The target was the flagellar protein FliL from Enterobacteriaceae.

Target sequence: MYIGVTLRLKDEATRARLNEYLPEVRSRLLLLFSRQNAAELSTEAGKQKLIAAIKETLAAPLVAGQPRQVVTDVLYTAFILR

Starting nanobody, numbered sequentially along the chain: QVQLVETGGGLVQPGGSLRLSCTASGFTSGRYFDNWVRQAPGKGLEWLSGINYDGSRAYYVDSVKGRFTISRDNAKNTLYLQMNSLQPDDTAVYFCARGDDDFDPDFNIMAYWGQGTQVTVSS

All structures were computer models, and every effect on binding was predicted from those modelled interfaces rather than measured.

## Variant 1: lysine at 105

The swap p.Pro105Lys replaced a proline in the binder's CDR3 loop whose backbone hydrogen-bonded to FliL Tyr2. It was predicted to destabilize the complex, so the starting nanobody remained the working design. No reliable bound arrangement emerged. Proline restricts the backbone, and a flexible lysine may have let this part of the loop lose its shape.

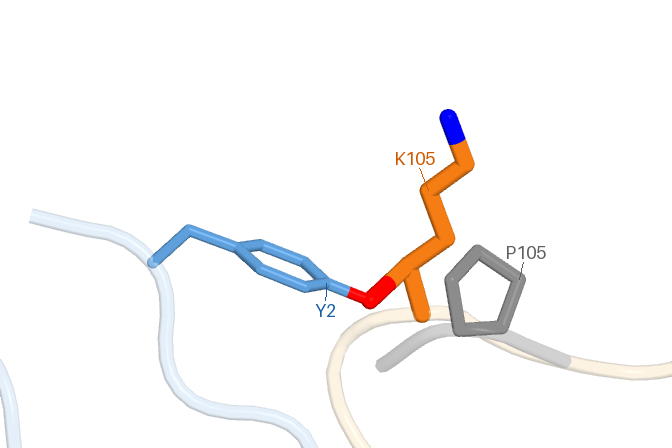
The p.Pro105Lys site beside FliL Tyr2, with the old side chain in gray, the new one in orange and the target in blue. Only one of the repeated predictions is pictured each time, with dashes for its possible hydrogen bonds; the text counts only contacts that most of the models share.

## Variant 2: aspartate at 108

Binder Asn108, changed by p.Asn108Asp, made backbone-to-backbone hydrogen bonds with FliL Val5 and Leu7 and rested against Thr6, pairing CDR3 with a target strand. The prediction was a less stable complex, and the variant could not be placed with confidence. Aspartate is nearly the same shape as asparagine, so the likely cost was a negative charge partly shielded from water.

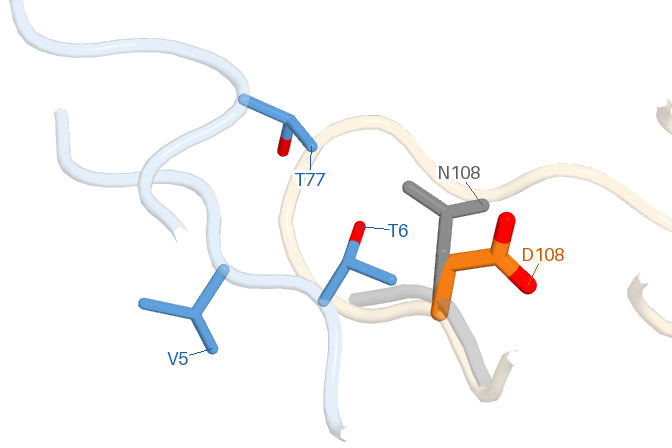
The p.Asn108Asp site with FliL Val5, Thr6 and Thr77.

## Variant 3: alanine at 100

With p.Asp100Ala, CDR3 lost an aspartate that only grazed FliL's helical residues Arg15 and Asn19. Predicted stability was essentially unchanged, and the swap was not kept. Alanine made no persistent contact with the target, suggesting that the aspartate had contributed little in this design.

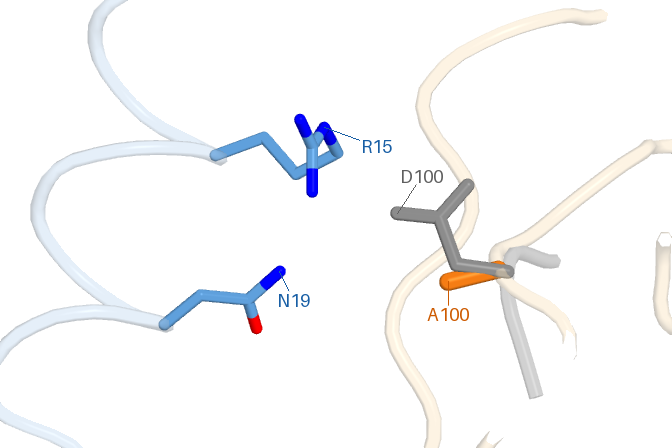
The p.Asp100Ala site with FliL Arg15 and Asn19.

## Variant 4: serine at 103

The swap p.Phe103Ser removed a CDR3 aromatic ring that had no consistent contact with FliL. It was predicted to destabilize the complex. The variant had no dependable binding geometry, and direct contacts did not explain the loss. The ring may have supported the loop from within the nanobody.

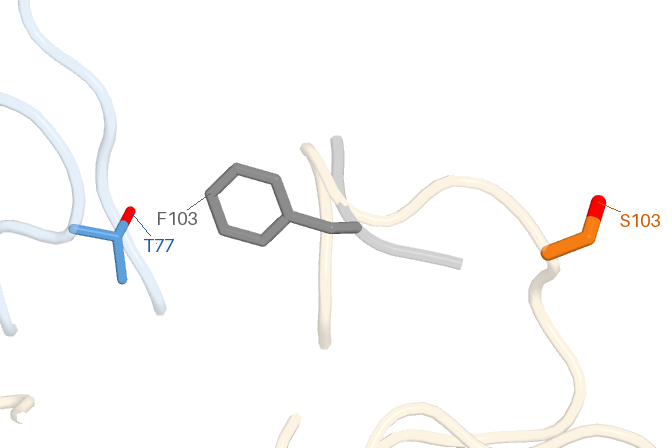
The p.Phe103Ser variant superimposed on the working design's pose, with FliL Thr77.

## Variant 5: isoleucine at 106

In p.Asp106Ile, a branched hydrocarbon replaced a CDR3 aspartate that lay against FliL Tyr2 and hydrogen-bonded to it through both side chain and backbone. Its backbone also paired with FliL Val5. Modelling indicated a destabilized complex and left the binder's placement uncertain. Isoleucine cannot form the side-chain hydrogen bond, which probably accounted for part of the penalty.

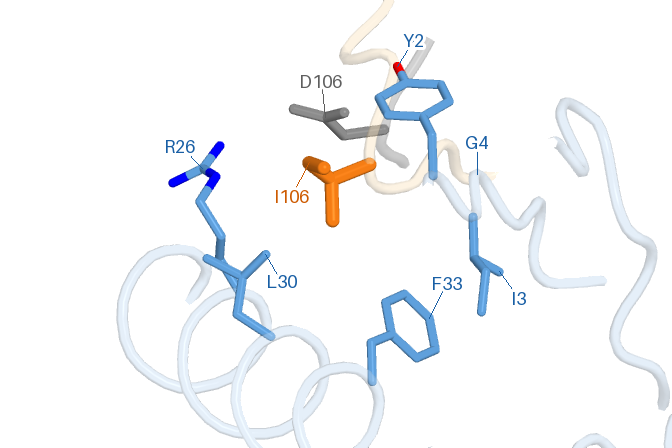
The p.Asp106Ile site with FliL Tyr2, Ile3, Gly4, Arg26, Leu30 and Phe33.

## Variant 6: glycine at 110

The swap p.Met110Gly stripped the side chain from a CDR3 residue that leaned on FliL Thr6 and paired with the backbone of Leu7. The complex was predicted to lose stability, and no trustworthy interface was obtained. Glycine can still make backbone hydrogen bonds, but its flexibility may have made an extended strand harder to hold.

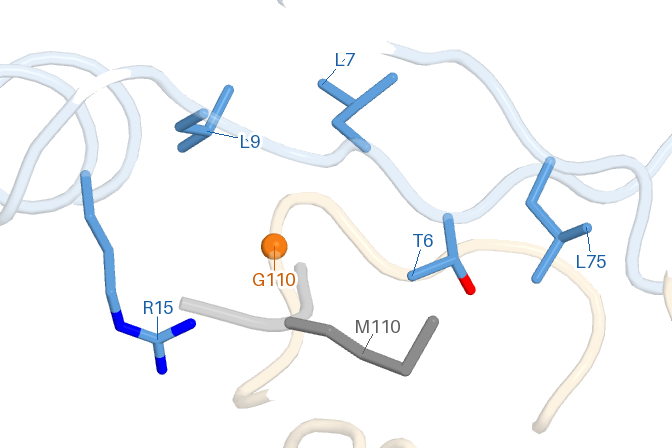
The p.Met110Gly site with FliL Thr6, Leu7, Leu9, Arg15 and Leu75.

## Variant 7: serine at 105

A small polar residue entered CDR3 with p.Pro105Ser, replacing the proline whose backbone bonded to FliL Tyr2. This was predicted to destabilize the complex, with the binding mode unresolved. Since serine and lysine differ in both size and charge, their shared lack of the proline ring was the simplest explanation.

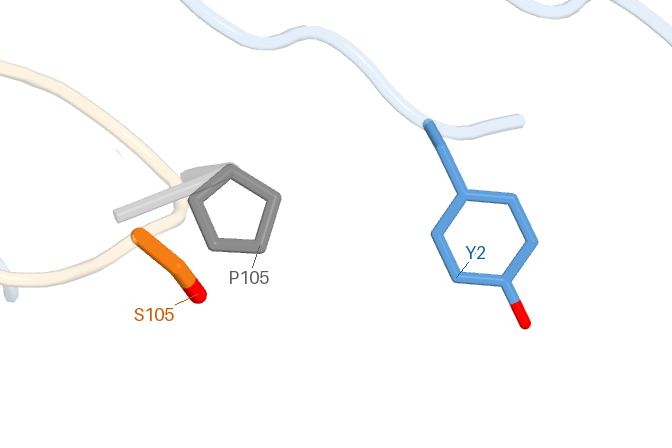
The p.Pro105Ser site with FliL Tyr2.

## Variant 8: aspartate at 107

Binder Phe107, replaced in p.Phe107Asp, reached from CDR3 into a hydrophobic patch formed by FliL strand residue Leu7 and helical residues Leu22, Val25 and Leu29. Destabilization was predicted, and the variant found no convincing position on the target. Aspartate would leave much of this patch uncovered and put a charge among side chains unable to compensate for it.

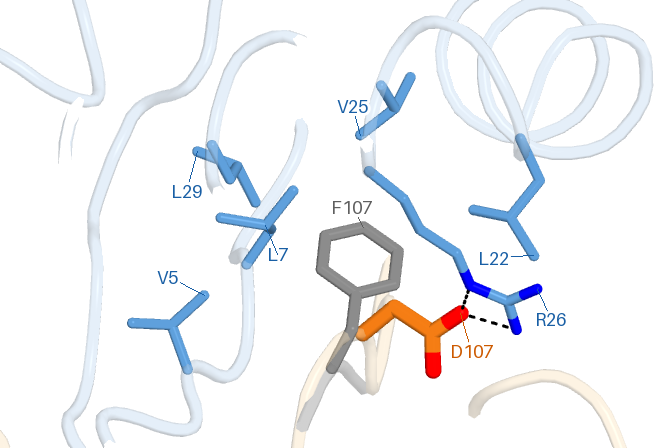
The p.Phe107Asp site with FliL Val5, Leu7, Leu22, Val25, Arg26 and Leu29.

## Variant 9: arginine at 107

The swap p.Phe107Arg put a long, positive side chain in place of the binder ring nestled among FliL Leu7, Leu22, Val25 and Leu29. It was predicted to make the complex less stable, and new contacts could not be assigned reliably. With both charges disfavored, the patch appeared to need a nonpolar partner.

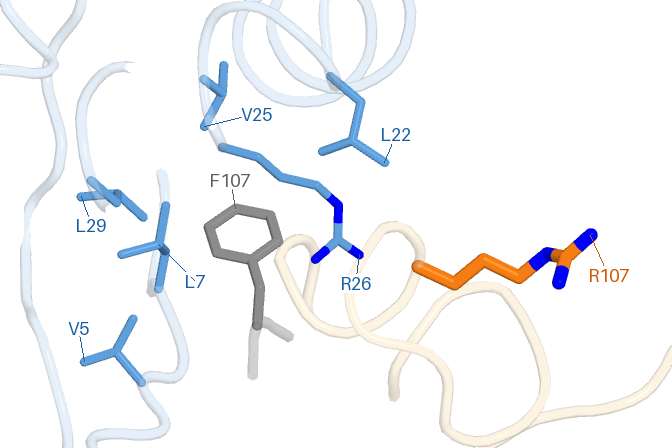
The p.Phe107Arg variant superimposed on the working design's pose, with FliL Val5, Leu7, Leu22, Val25, Arg26 and Leu29.

## Variant 10: valine at 110

In p.Met110Val, a shorter, branched residue replaced the binder methionine that touched FliL Thr6 and bonded to the Leu7 backbone. Computed stability stayed about the same, so the working design kept methionine. Valine preserved both contacts, touched FliL Arg8 and added a backbone bond with Leu9. Elsewhere, binder Asp100 settled against FliL Arg15, and binder Asn108 hydrogen-bonded to FliL Thr6. Valine's preference for strands may explain why it was tolerated, though the extra contacts brought no evident benefit.

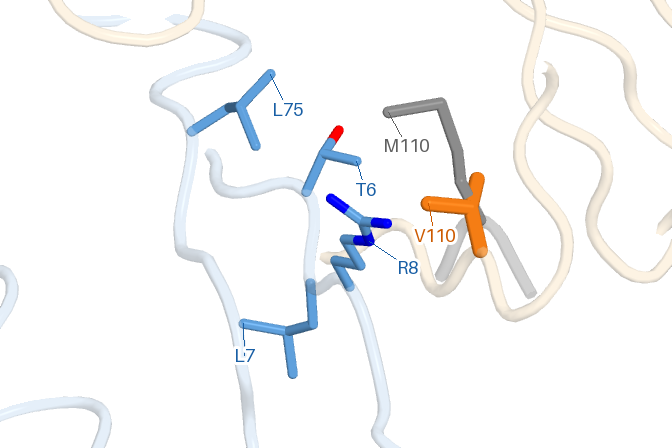
The p.Met110Val site with FliL Thr6, Leu7, Arg8 and Leu75.

## Variant 11: leucine at 110

The swap p.Met110Leu exchanged the same methionine, in contact with FliL Thr6 and Leu7, for a hydrophobic residue of similar size. It was predicted to stabilize the complex and entered the working design. Leucine retained those contacts and extended the backbone pairing to FliL Leu9. Binder Phe107 gained contact with FliL Val5, binder Asn108 hydrogen-bonded to FliL Thr6, and binder Ile109 met FliL Arg15. Being less flexible than methionine, leucine may have seated the strand better. Valine had gained some of the same bonds, however, so those alone did not explain the improvement.

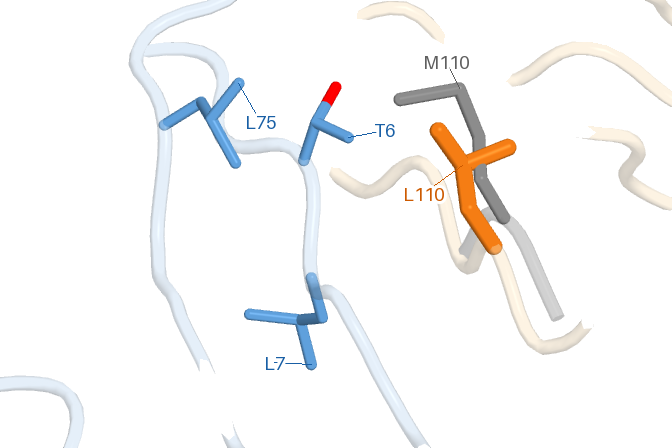
The p.Met110Leu site with FliL Thr6, Leu7 and Leu75.

## Variant 12: tyrosine at 108

With p.Asn108Tyr, an aromatic residue replaced the binder asparagine that paired with the FliL Val5 and Leu7 backbones while touching and hydrogen-bonding to Thr6. The prediction was a more stable complex, and the working design now carried Tyr108 and Leu110.

Tyrosine kept the backbone pairing and Thr6 packing without the Thr6 hydrogen bond. Binder Pro105 gained a backbone bond to FliL Thr77, and binder Ile109 picked up contact with FliL Leu18. Binder Phe107, Leu110 and Tyr112 lost their respective interactions with FliL Val5, Leu9 and Glu12. A broad, neutral ring may have covered the strand better than asparagine or aspartate, although so many shifts left the cause uncertain.

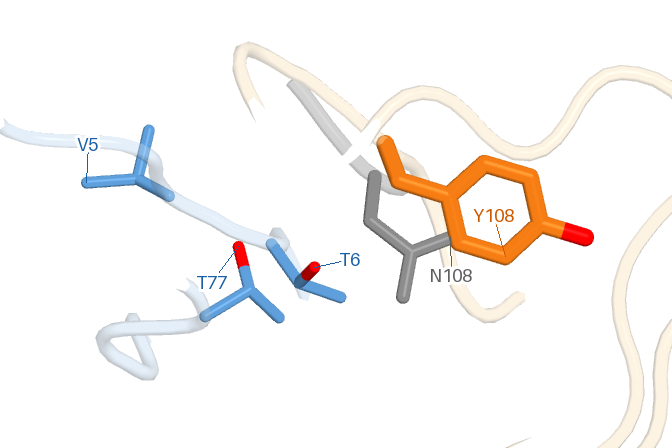
The p.Asn108Tyr site with FliL Val5, Thr6 and Thr77.

## Variant 13: tryptophan at 104

The swap p.Asp104Trp replaced a CDR3 aspartate that formed a salt bridge with Arg26 on a FliL helix. Relative to the updated working design, it was predicted to destabilize the complex. Tryptophan lay against FliL Thr77 instead. Binder Tyr108 added contacts with FliL Thr6 and Thr77, and binder Asp100 bonded to FliL Asn19, while binder Pro105 and Ile109 lost FliL Thr77 and Arg15, respectively. The new interactions apparently could not make up for losing the charge pair.

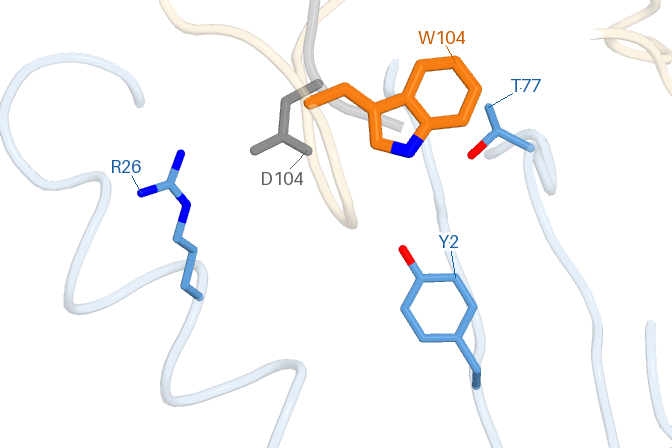
The p.Asp104Trp site with FliL Tyr2, Arg26 and Thr77.

## Variant 14: tyrosine at 104

In p.Asp104Tyr, a phenol ring replaced the binder's salt-bridge partner for FliL Arg26. A large loss of stability was predicted. Tyrosine found no lasting target contact. The binder backbone at Pro105 and Asp106 bonded to FliL Tyr2, and binder Phe103 reached FliL Leu22. However, the Asp106 side-chain bond to FliL Tyr2 disappeared, as did the contacts of binder Pro105 with FliL Thr77 and binder Ile109 with FliL Arg15. Both aromatic swaps suggested that the salt bridge helped position the loop, though added bulk may also have mattered.

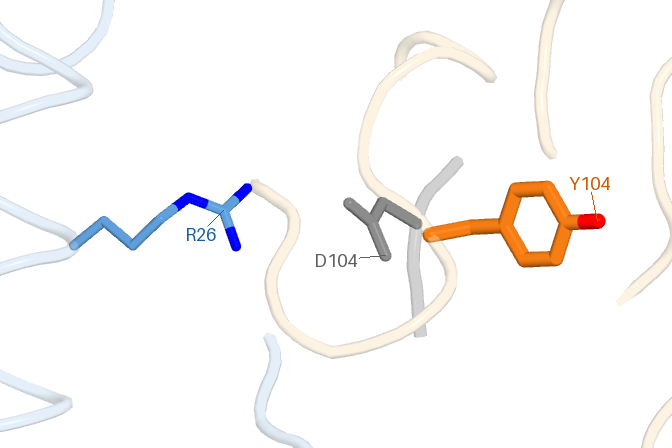
The p.Asp104Tyr site with FliL Arg26.

## Variant 15: arginine at 107, beside Tyr108

The swap p.Phe107Arg recurred in the binder carrying Tyr108 and Leu110, where phenylalanine still covered FliL Leu7, Leu22, Val25 and Leu29. It was predicted to destabilize the complex severely, and no credible bound structure resulted. The likely cause was again a charge in the hydrophobic patch, perhaps compounded by repulsion from nearby FliL Arg26.

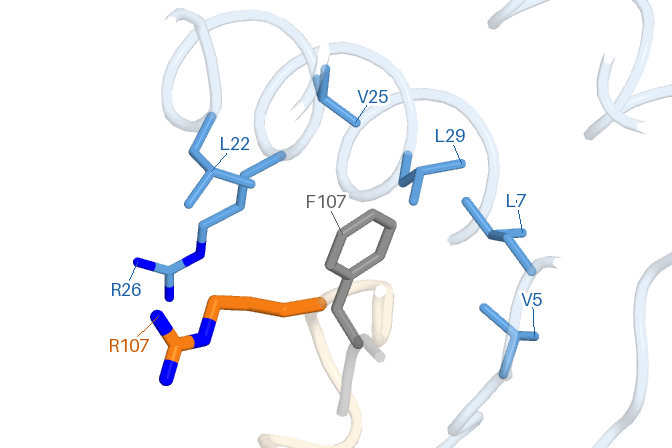
The p.Phe107Arg site with FliL Val5, Leu7, Leu22, Val25, Arg26 and Leu29.

## Variant 16: threonine at 105

Binder Pro105, whose backbone now bonded to FliL Thr77, was replaced in p.Pro105Thr. Predicted stability fell sharply. Threonine kept that bond and added a hydrogen bond to FliL Tyr2, so the contacts did not account for the result. Together with lysine and serine, it pointed to a role for proline in shaping the loop.

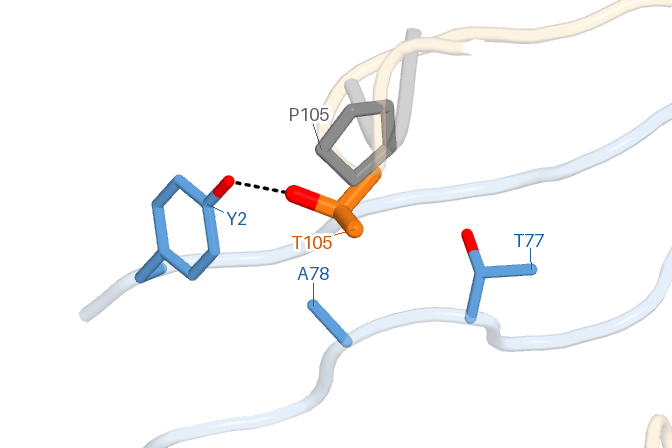
The p.Pro105Thr site with FliL Tyr2, Thr77 and Ala78.

## Variant 17: histidine at 106

The swap p.Asp106His changed the binder aspartate that touched and hydrogen-bonded to FliL Tyr2 and paired with the Val5 backbone. It was predicted to destabilize the complex strongly. Histidine preserved the packing and backbone pairing but lost the Tyr2 hydrogen bond. Binder Asp104 and Phe107 pressed against FliL Arg26, while binder Ile109 left FliL Arg15. As with isoleucine, the site seemed to prefer a compact, negatively charged hydrogen-bond acceptor.

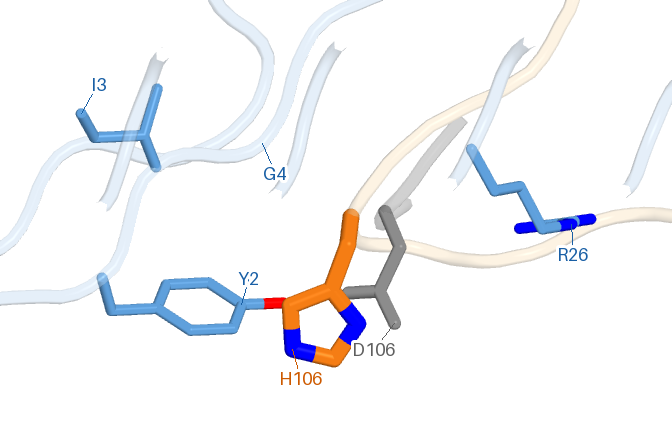
The p.Asp106His site with FliL Tyr2, Ile3, Gly4 and Arg26.

## Variant 18: alanine at 110

With p.Leu110Ala, the binder leucine that rested on FliL Thr6 and paired with the Leu7 backbone had its side chain cut to a methyl group. This was predicted to stabilize the complex greatly, and the swap was kept. Alanine retained only the Leu7 backbone bond, and binder Ile109 lost contact with FliL Leu18, so the contacts offered no explanation for the gain. Alanine may have relieved crowding near binder Tyr108, which also lay over FliL Thr6, without being as flexible as glycine. The other swaps at 110 were made alongside Asn108, so this preference might depend on the tyrosine.

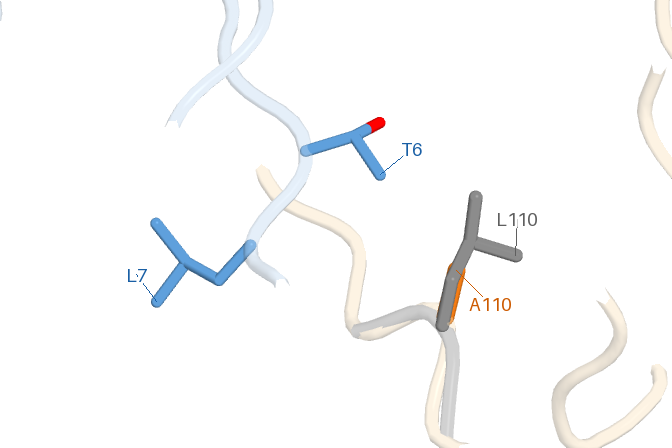
The p.Leu110Ala site with FliL Thr6 and Leu7.

## The resulting design and what FliL favored

The best design was variant 18, p.Asn108Tyr/p.Met110Ala relative to the start. It had a confidently modelled interface and was predicted to form a far more stable complex than the starting nanobody.

Final sequence: QVQLVETGGGLVQPGGSLRLSCTASGFTSGRYFDNWVRQAPGKGLEWLSGINYDGSRAYYVDSVKGRFTISRDNAKNTLYLQMNSLQPDDTAVYFCARGDDDFDPDFYIAAYWGQGTQVTVSS

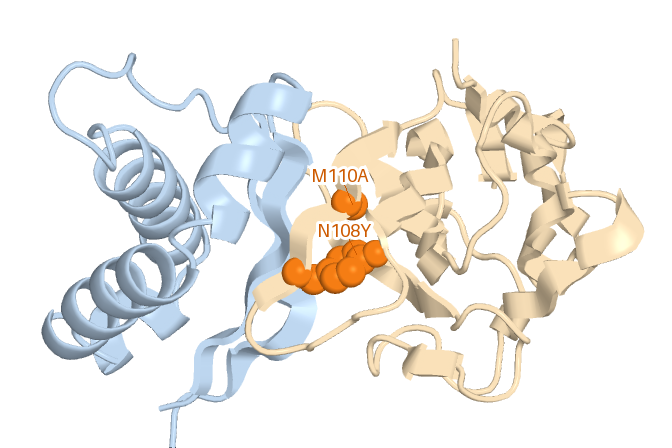
The whole final complex, with FliL in pale blue, the binder in pale orange and the side chains of p.Asn108Tyr/p.Met110Ala as orange spheres.

The predictions favored a CDR3 whose backbone at positions 106, 108 and 110 paired with the FliL strand at Val5 and Leu7. Along it, the best combination was a neutral aromatic at 108 and a small alanine at 110. They also favored keeping binder Phe107 in the hydrophobic patch, Asp104 opposite FliL Arg26 and Asp106 bonded to FliL Tyr2, with binder Pro105 and Phe103 probably maintaining the loop's shape.

Other contacts in the final model were less well tested. Binder Ile109 lay against FliL Leu9 and Arg15, and the binder's framework residues Val37, Leu45, Trp47 and Trp113 gathered around FliL Leu75, but none was varied. Binder Asp100 formed a salt bridge with FliL Arg15, although removing it had made little predicted difference in the starting design.

The predictions argued against charge at binder position 107, aspartate at 108, aromatics at 104, isoleucine or histidine at 106, glycine at 110, serine at 103 and every tested replacement of Pro105. Overall, they favored well-matched chemistry along the paired strand, and additional contacts alone were a poor guide to predicted stability.